# Editing a minibinder against BilS

The target is BilS, a flavodoxin-like domain-containing protein from Clostridioides difficile. The site is a patch of helices and neighbouring loops that mixes nonpolar, polar and charged side chains.

Target sequence, possibly one domain of the protein: MKSLVLYSSLTGNTKKIAYTIYDEIQEEKDIKDVNELVDYGIDYENYDIVFLGYWVDKGICDKNSKQVLENIHNKKIALFGTMGASEKGSYGASIIEKIESIIPKDNEILGSFICQGKIAEGLKAKYKEMLKLSPDNEHIRQQLNNHEESQSHPDEQEIYEASMFAKNMMIKASIV

Starting minibinder, 64 residues: QGLDADELMELFRYFAREAERRRKSQATIDALVNFFVALLDRAAAGEELPTEEEVEREAERILS

Folding the sequences together gives this model.
Amino acid sequence: MKSLVLYSSLTGNTKKIAYTIYDEIQEEKDIKDVNELVDYGIDYENYDIVFLGYWVDKGICDKNSKQVLENIHNKKIALFGTMGASEKGSYGASIIEKIESIIPKDNEILGSFICQGKIAEGLKAKYKEMLKLSPDNEHIRQQLNNHEESQSHPDEQEIYEASMFAKNMMIKASIV
Amino acid sequence: QGLDADELMELFRYFAREAERRRKSQATIDALVNFFVALLDRAAAGEELPTEEEVEREAERILS
Repeated sequence: MKSLVLYSSLTGNTKKIAYTIYDEIQEEKDIKDVNELVDYGIDYENYDIVFLGYWVDKGICDKNSKQVLENIHNKKIALFGTMGASEKGSYGASIIEKIESIIPKDNEILGSFICQGKIAEGLKAKYKEMLKLSPDNEHIRQQLNNHEESQSHPDEQEIYEASMFAKNMMIKASIV
Repeated sequence: QGLDADELMELFRYFAREAERRRKSQATIDALVNFFVALLDRAAAGEELPTEEEVEREAERILS
């Protein structure tokens, strides 16, 4: 059984999870960055399972991973992704459902994993700009604190959960 | 279709200048900021934002 770990990452969050998954796989494996592919060209023929990694952008997966997800066929797929701060529970589930809906139906989706990544530094500057006009705004001050707390993600627990996801997907993929 | 965070900030700066030019109260400025910060929270969460037209319409209502 041969595995492909394929990911799209902007700020390194998804890349960190991708390499965690890659390192957990004991069987024959390859890892590829979607952003380094020519015309999103991938020969899937020799892979039994594909781990596909995205980051959440504008309510769905990023543009580069979307190209790959819409054009993969007849594979066992394990999805993983990263998103902005504090998106646990029902929102994370709705994002996963939306992303799964764009994948051609001839694939078998074995499971999905999503975790928090660090929030981009540019958002902090934007909150600060708004605070200048409303200096007593406690909500903005809270969001600046939440941004600071996001800098430790993905954390050790999320890395452990990604490793367990990889193990579980490899078990599922081996069941014929 | 929907705005990104940088486009949102361009609109925020425009309406902030309009609020100053129209000599709006701090209460009106606070309401404008609260509207835009809620949209920035959605962008930070990776959510899709409203269109430019939708944001402009609501910001203008706040300033009226």

All structures and binding effects here are computed, and none is measured. Each step edits the baseline, the best design so far. Edited residues belong to the binder, and the partners they touch belong to the target.

## Step 1: Met9Tyr

Q: Met9, in helix 1, touches target Lys126, Glu129 and Met130. Is Met9Tyr likely to hurt the interaction?

A: No, predicted binding stays about the same, and the baseline stands. Tyrosine loses Met130 but keeps the other partners, which may suffice.

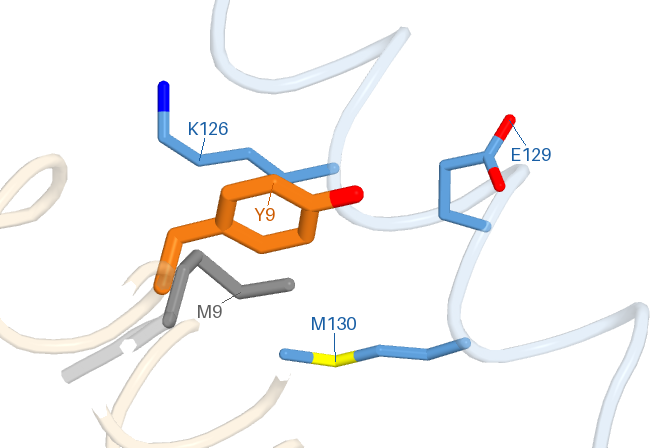
Met9Tyr near target Lys126, Glu129 and Met130, with the old side chain gray, the new one orange and target residues blue. Only one of the repeated predictions is pictured each time, with dashes for its possible hydrogen bonds; the text follows the consensus of the predictions, so the two can differ.

## Step 2: Asp41Trp

Q: Asp41, in helix 2, hydrogen-bonds to target Tyr127, His139 and Gln143. Should Asp41Trp be considered a gain-of-binding variant?

A: Yes, it gains predicted binding and becomes the baseline. Tryptophan lies against Ile119, Leu123, Tyr127, Gln143, Asn146 and His147, while its backbone hydrogen-bonds to Tyr127. Burying this broad ring probably outweighs the lost side-chain hydrogen bonds.

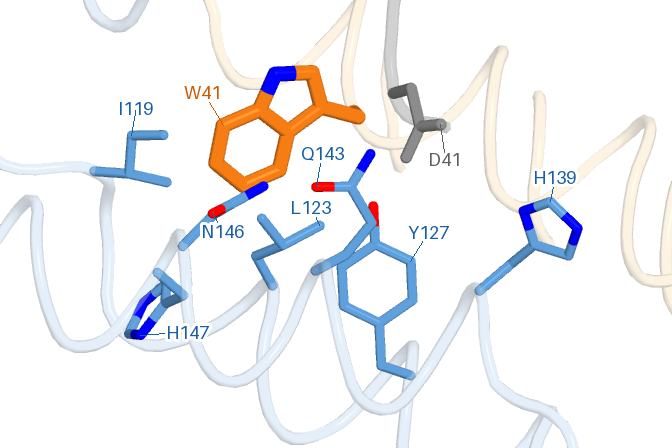
Asp41Trp among target Ile119, Leu123, Tyr127, His139, Gln143, Asn146 and His147.

## Step 3: Gly2Arg, Met9Ala, Trp41Asp, Ser64Arg

Q: In the terminal loops, Gly2's backbone bonds to target Lys58, and Ser64 has no lasting partner. Met9 touches target Lys126, Glu129 and Met130, and Trp41 spans Ile119 to His147. Is this variant a weaker or stronger partner?

A: Far weaker, the prediction suggests, so it is dropped. Neither arginine settles on the target, Ala9 keeps only Lys126, and Asp41 resumes its hydrogen bonds. Losing the ring is a plausible cause, though not isolated here.

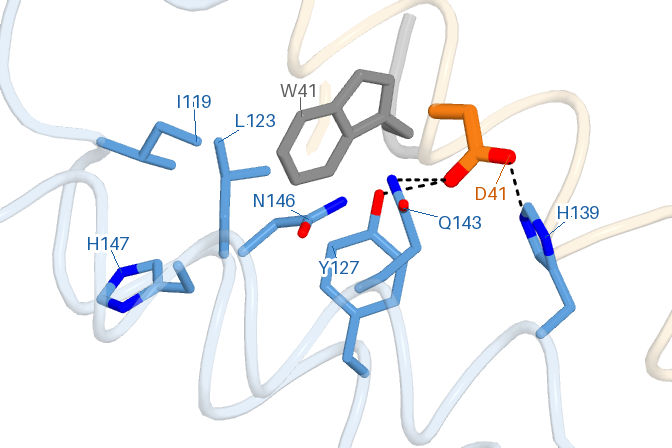
Trp41Asp among target Ile119, Leu123, Tyr127, His139 and Gln143.

## Step 4: Ala45Arg

Q: Ala45, ending helix 2, touches target Gly84 and Ala85 and shares a backbone hydrogen bond with Gly84. Does Ala45Arg make the association less stable?

A: No, modelled stability is about the same, and the baseline stays. Arginine keeps both neighbours without the hydrogen bond, suggesting room beside this loop.

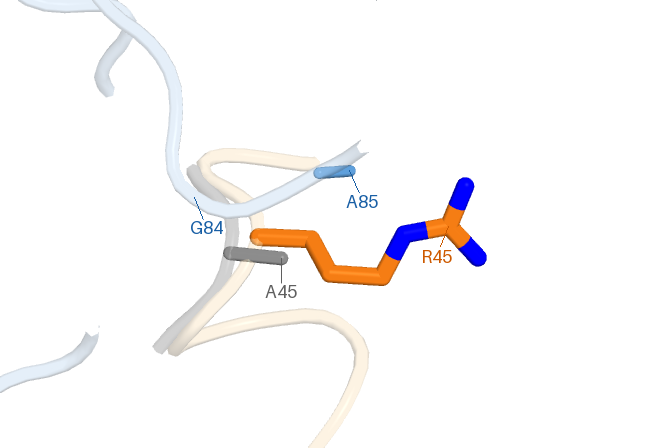
Ala45Arg beside target Gly84 and Ala85.

## Step 5: Asp6Tyr

Q: Asp6, in helix 1, forms a salt bridge with target Lys126. Is Asp6Tyr deleterious to binding?

A: No, it is predicted to be neutral and is not kept. Tyrosine finds no lasting partner. The bridge may be worth little, as is common where water competes for the charges.

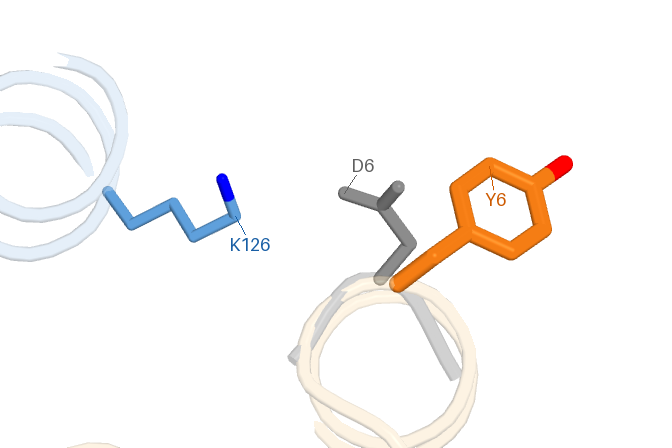
Asp6Tyr near target Lys126.

## Step 6: Met9Ala

Q: Met9 rests against target Lys126, Glu129 and Met130. Does Met9Ala alone outperform the baseline at binding?

A: No, they perform alike in the model, and Met9 stays. Alanine reaches only Lys126, so a long side chain seems dispensable here.

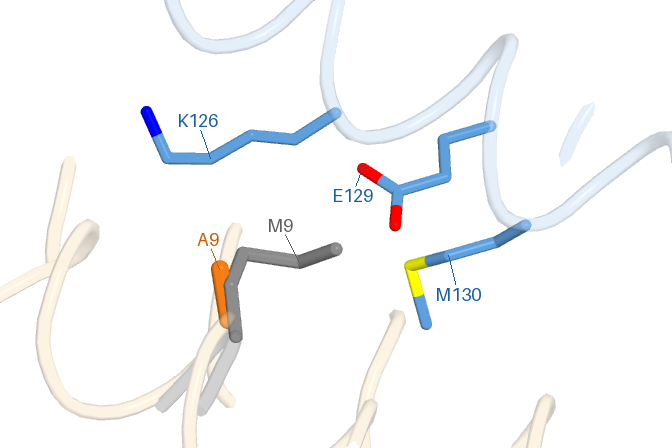
Met9Ala near target Lys126, Glu129 and Met130.

## Step 7: Val33Lys

Q: Val33, in helix 2, sits against target Ser134 and Ile140. Is Val33Lys likely to hurt the interaction?

A: Yes, predicted binding falls sharply, and Val33 stays. Lysine hydrogen-bonds to Ser134 and the Met130 backbone but leaves Ile140. Binder Gln26 and Ile29 lose target Leu133, and binder Asp30 loses Ser134. The long, charged chain probably disrupts a snug fit.

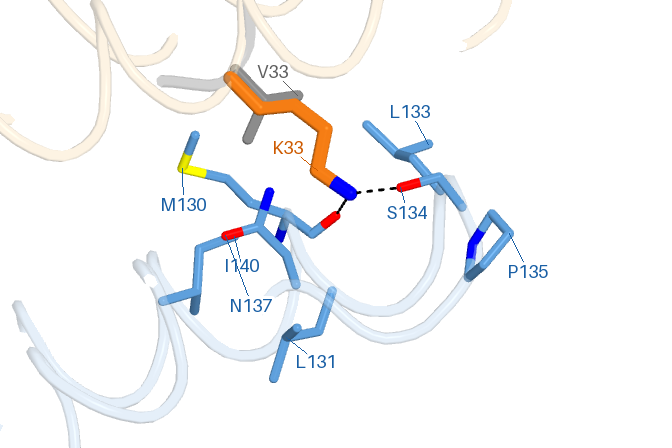
Val33Lys among target Met130, Leu133, Ser134 and Ile140.

## Step 8: Val37Ala

Q: Val37, in helix 2, touches target Tyr127, Met130, His139 and Ile140. Is Val37Ala a gain-of-binding variant?

A: No, the computed effect is neutral, and Val37 stays. Alanine keeps only Ile140 and the backbone hydrogen bond to Tyr127. The contacts do not explain why so little changes.

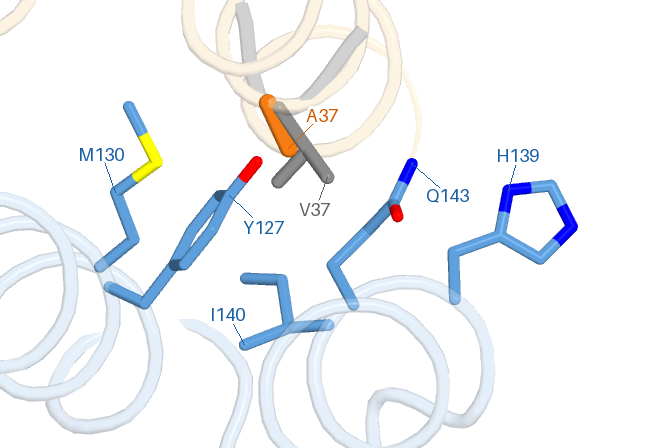
Val37Ala among target Tyr127, Met130, His139 and Ile140.

## Step 9: Ala5Trp, Asp6Glu, Ala45Met, Glu48Met

Q: Ala5 and Asp6, in helix 1, meet target Lys126. Ala45 touches target Gly84 and Ala85, and Glu48, in a loop, salt-bridges target Lys98. Is this variant a weaker or stronger partner?

A: Apparently neither, by prediction, so the baseline holds. Trp5 adds Ala120 and Leu123, Glu6 keeps its bridge, Met45 adds Ser86, and Met48 trades Lys98 for Lys58. Gains and losses may cancel.

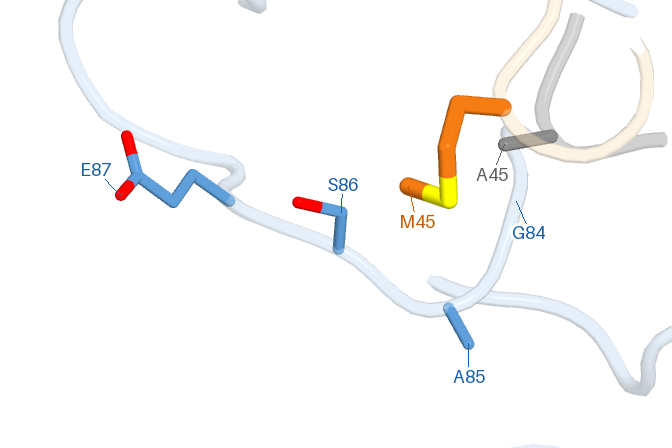
Ala45Met beside target Gly84, Ala85, Ser86 and Glu87.

## Step 10: Asp6Tyr, Ile29Tyr, Leu40Gln, Glu48Asp

Q: Asp6 and Glu48 pair with target Lys126 and Lys98, respectively. In helix 2, Ile29 touches target Leu133, and Leu40 touches Leu123, Lys126 and Tyr127. Do these edits make the association less stable?

A: Yes, modelled stability falls, and they are discarded. Tyr6 loses its bridge, Asp48 keeps its own, Tyr29 only grazes Leu133, and Gln40 meets Lys126 and Met130. Poorer nonpolar packing at 29 or 40 may be responsible.

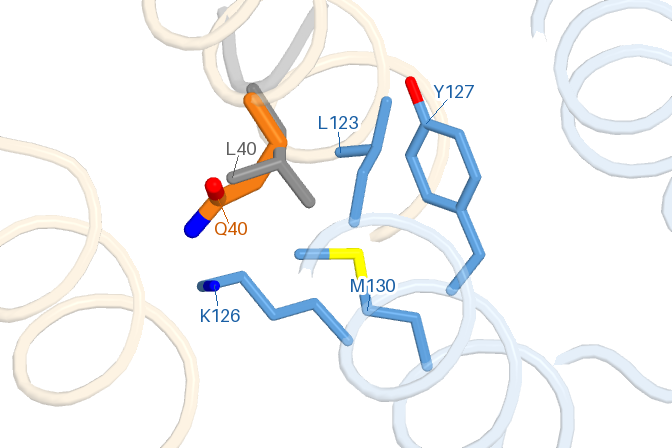
Leu40Gln among target Leu123, Lys126, Tyr127 and Met130.

## Step 11: Phe36Tyr

Q: Phe36, in helix 2, just brushes target Met130. Is Phe36Tyr deleterious to binding?

A: No, it is neutral in the prediction and is not kept. Tyrosine meets Met130 just as lightly, so its hydroxyl apparently adds little.

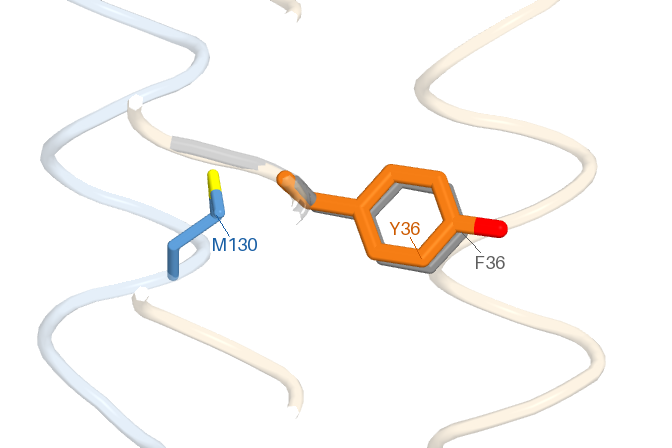
Phe36Tyr near target Met130.

## Step 12: Gly2Pro, Met9Tyr, Asp30Lys, Ala45Arg

Q: Gly2 hydrogen-bonds to target Lys58, and Asp30, in helix 2, to Ser134. Met9 touches target Lys126, Glu129 and Met130, and Ala45 touches Gly84 and Ala85. Does this variant outperform the baseline?

A: Yes, it is predicted to bind slightly better and becomes the baseline. Pro2 rests on Lys58, Tyr9 on Lys126 and Met130, and Arg45 on Gly84 and Ala85. Lys30 salt-bridges target Glu138. That charge pairing may help, but no single edit can be credited.

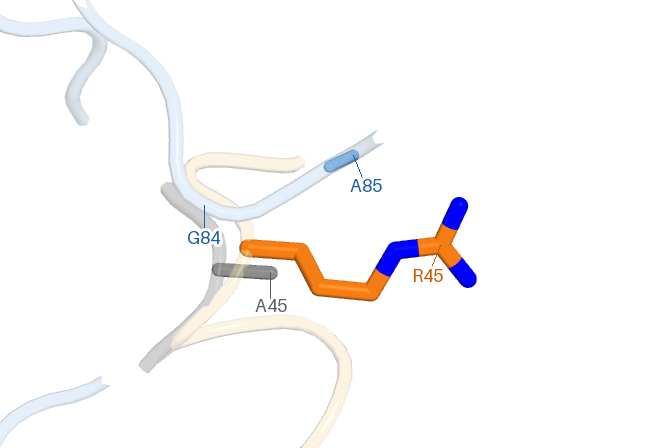
Ala45Arg beside target Gly84 and Ala85.

## Step 13: Phe36Trp

Q: Phe36 still only skims target Met130. Is Phe36Trp likely to hurt the interaction?

A: No, it is predicted to help and is carried forward. Tryptophan also only skims Met130, so its direct contacts do not explain the gain. Binder Glu48 regains its bridge to target Lys98, perhaps reflecting a subtle shift in fit.

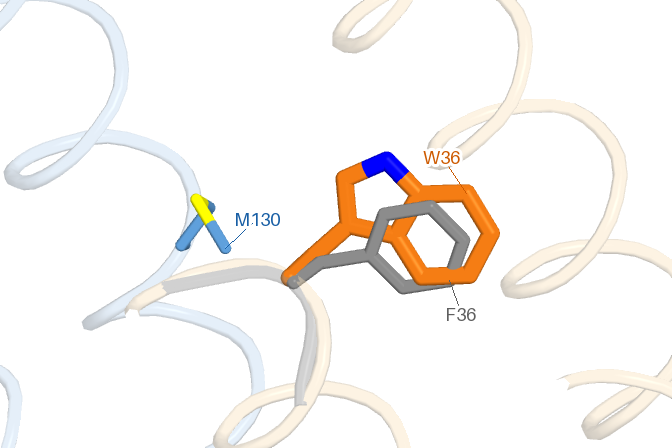
Phe36Trp near target Met130.

## Step 14: Glu48Trp

Q: Glu48, in the loop after helix 2, salt-bridges target Lys98. Should Glu48Trp count as a gain-of-binding variant?

A: No, it loses predicted binding, and Glu48 stays. Tryptophan merely grazes Lys58, Gly59 and Tyr91, and binder Lys30 loses target Glu138. The missing charge may matter, but Met48 is tolerated among step 9's edits, so bulk may also contribute.

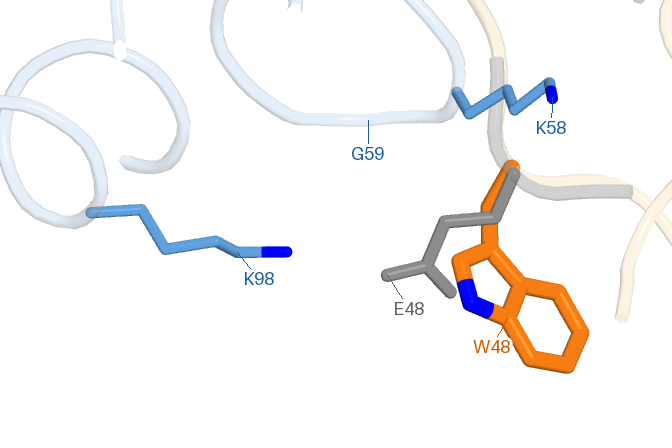
Glu48Trp near target Lys58, Gly59 and Lys98.

## Step 15: Trp41Gln

Q: Trp41 now touches target Ile119, Leu123, Gln143, Asn146 and His147. Is the Trp41Gln variant a weaker or stronger partner?

A: Weaker, it appears from the model, so Trp41 stays. Glutamine reaches only Gln143, and binder Val37 loses target Tyr127. The smaller, polar side chain probably cannot span this patch.

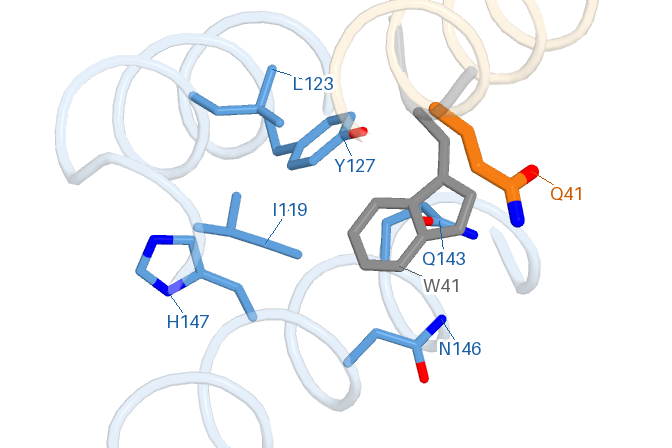
Trp41Gln among target Ile119, Leu123, Tyr127, Gln143, Asn146 and His147.

## Step 16: Leu40Tyr

Q: Leu40 nestles against target Lys126, Tyr127 and Met130. Does Leu40Tyr make the association less stable?

A: Yes, it is computed to be far less stable, and Leu40 stays. Tyrosine adds Leu123, but binder Tyr9 loses target Met130, binder Asn34 loses His139, and binder Val37 loses its hydrogen bond to Tyr127. The larger ring may crowd the interface.

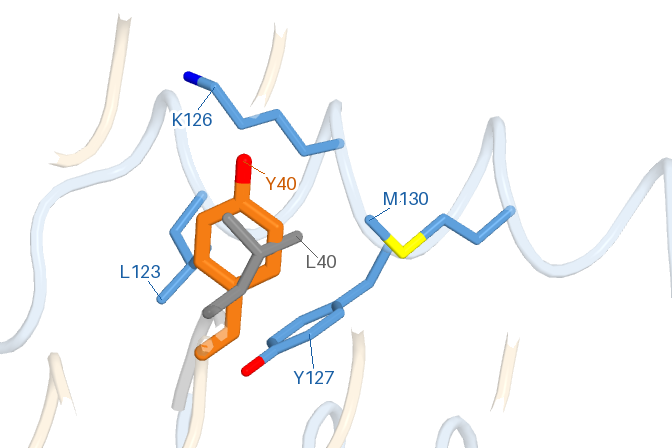
Leu40Tyr among target Leu123, Lys126, Tyr127 and Met130.

## Step 17: Trp41Leu

Q: Trp41 links target Ile119 and Leu123 with Gln143, Asn146 and His147. Is Trp41Leu deleterious to binding?

A: Yes, severely so in the prediction, and it is rejected. Like glutamine, leucine touches only Gln143. Nonpolar character alone seems insufficient without the ring's size and shape.

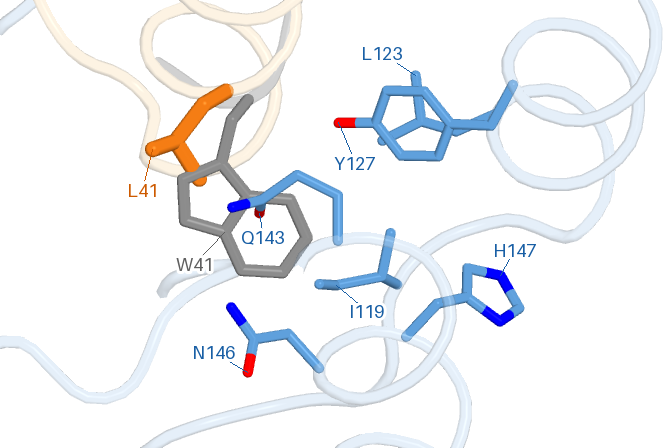
Trp41Leu among target Ile119, Leu123, Tyr127, Gln143, Asn146 and His147.

## Step 18: Tyr9Met, Trp41Asp, Arg45Gly, Glu48Pro

Q: Tyr9 touches target Lys126 and Met130, and Trp41 spans Ile119 to His147. Arg45 meets target Gly84 and Ala85, and Glu48 pairs with Lys98. Does this variant outperform the baseline?

A: No, it is predicted to underperform by far and is dropped. Met9 adds Glu129, Asp41 hydrogen-bonds to Tyr127 and His139, Gly45's backbone bonds to Tyr91, and Pro48 trades Lys98 for Lys58. Losing Trp41 probably contributes, though glycine and proline may also disturb the backbone.

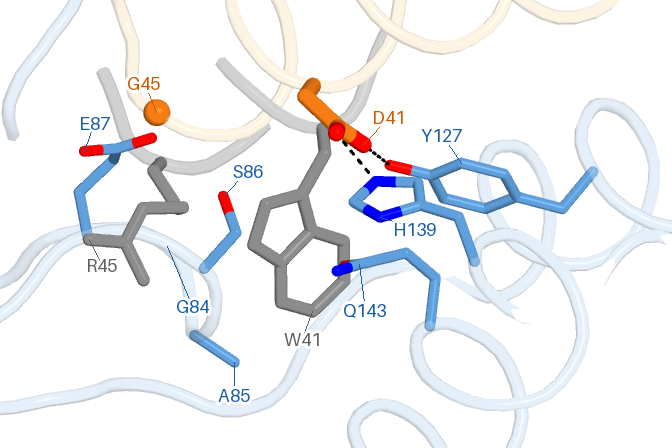
Trp41Asp and Arg45Gly near target Gly84, Ala85, Tyr127, His139 and Gln143.

## Step 19: Trp36Met, Val37Ile, Trp41Tyr, Arg45Gln

Q: Trp36 brushes target Met130, and Val37 touches Tyr127, His139, Ile140 and Gln143. Trp41 spans target Ile119 to His147, and Arg45 meets Gly84 and Ala85. Is this variant a weaker or stronger partner?

A: Far weaker, by prediction, so the baseline stands. Met36 still brushes Met130, Ile37 trades His139 for Met130, and Gln45 adds hydrogen bonds to the target loop's backbone. Tyr41 reaches only Gln143 and Asn146. Losing either tryptophan could contribute, but the effects cannot be separated.

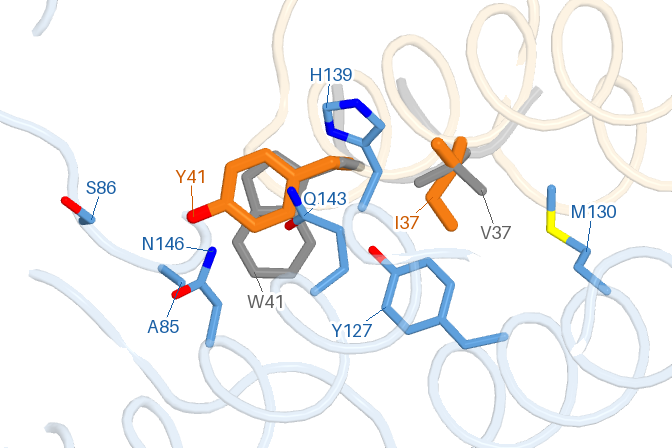
Trp41Tyr and Val37Ile near target Tyr127, Met130, His139, Gln143 and Asn146.

## The best design

The design from step 13 is best overall and is predicted to bind far better than the start. It carries Gly2Pro, Met9Tyr, Asp30Lys, Phe36Trp, Asp41Trp and Ala45Arg.

Final sequence: QPLDADELYELFRYFAREAERRRKSQATIKALVNFWVALLWRAARGEELPTEEEVEREAERILS

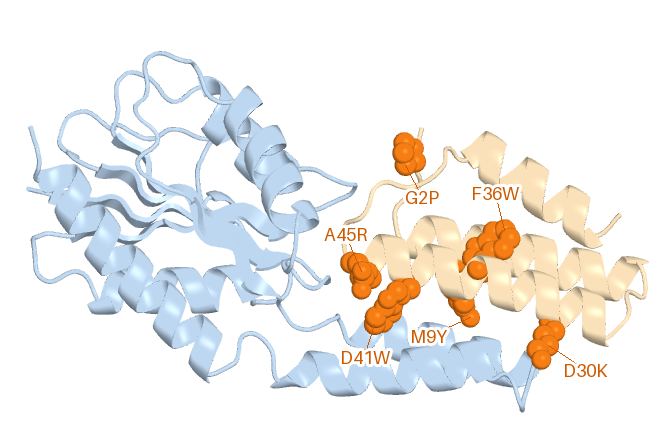
The final complex, with the target pale blue, the binder pale orange and side chains that differ from the start as orange spheres.

## What BilS wants from a binder

The predictions favor an interface carried by binder helix 2. Position 41 does best with tryptophan, which reaches from target Ile119 and Leu123 across to Gln143, Asn146 and His147. Modest nonpolar side chains suit 33 and 40, where valine and leucine are retained. Tryptophan is also favored at 36, although it hardly meets the target.

Binder Lys30 and Glu48 complement target Glu138 and Lys98, though neither bridge's value is isolated. Binder positions 6, 9, 37 and 45 tolerate the single edits tried.

The predictions argue against smaller side chains at 41, lysine at 33, tyrosine at 40 and tryptophan at 48. At 33 and 40 especially, they favor preserving the surrounding fit over adding contacts with a larger side chain.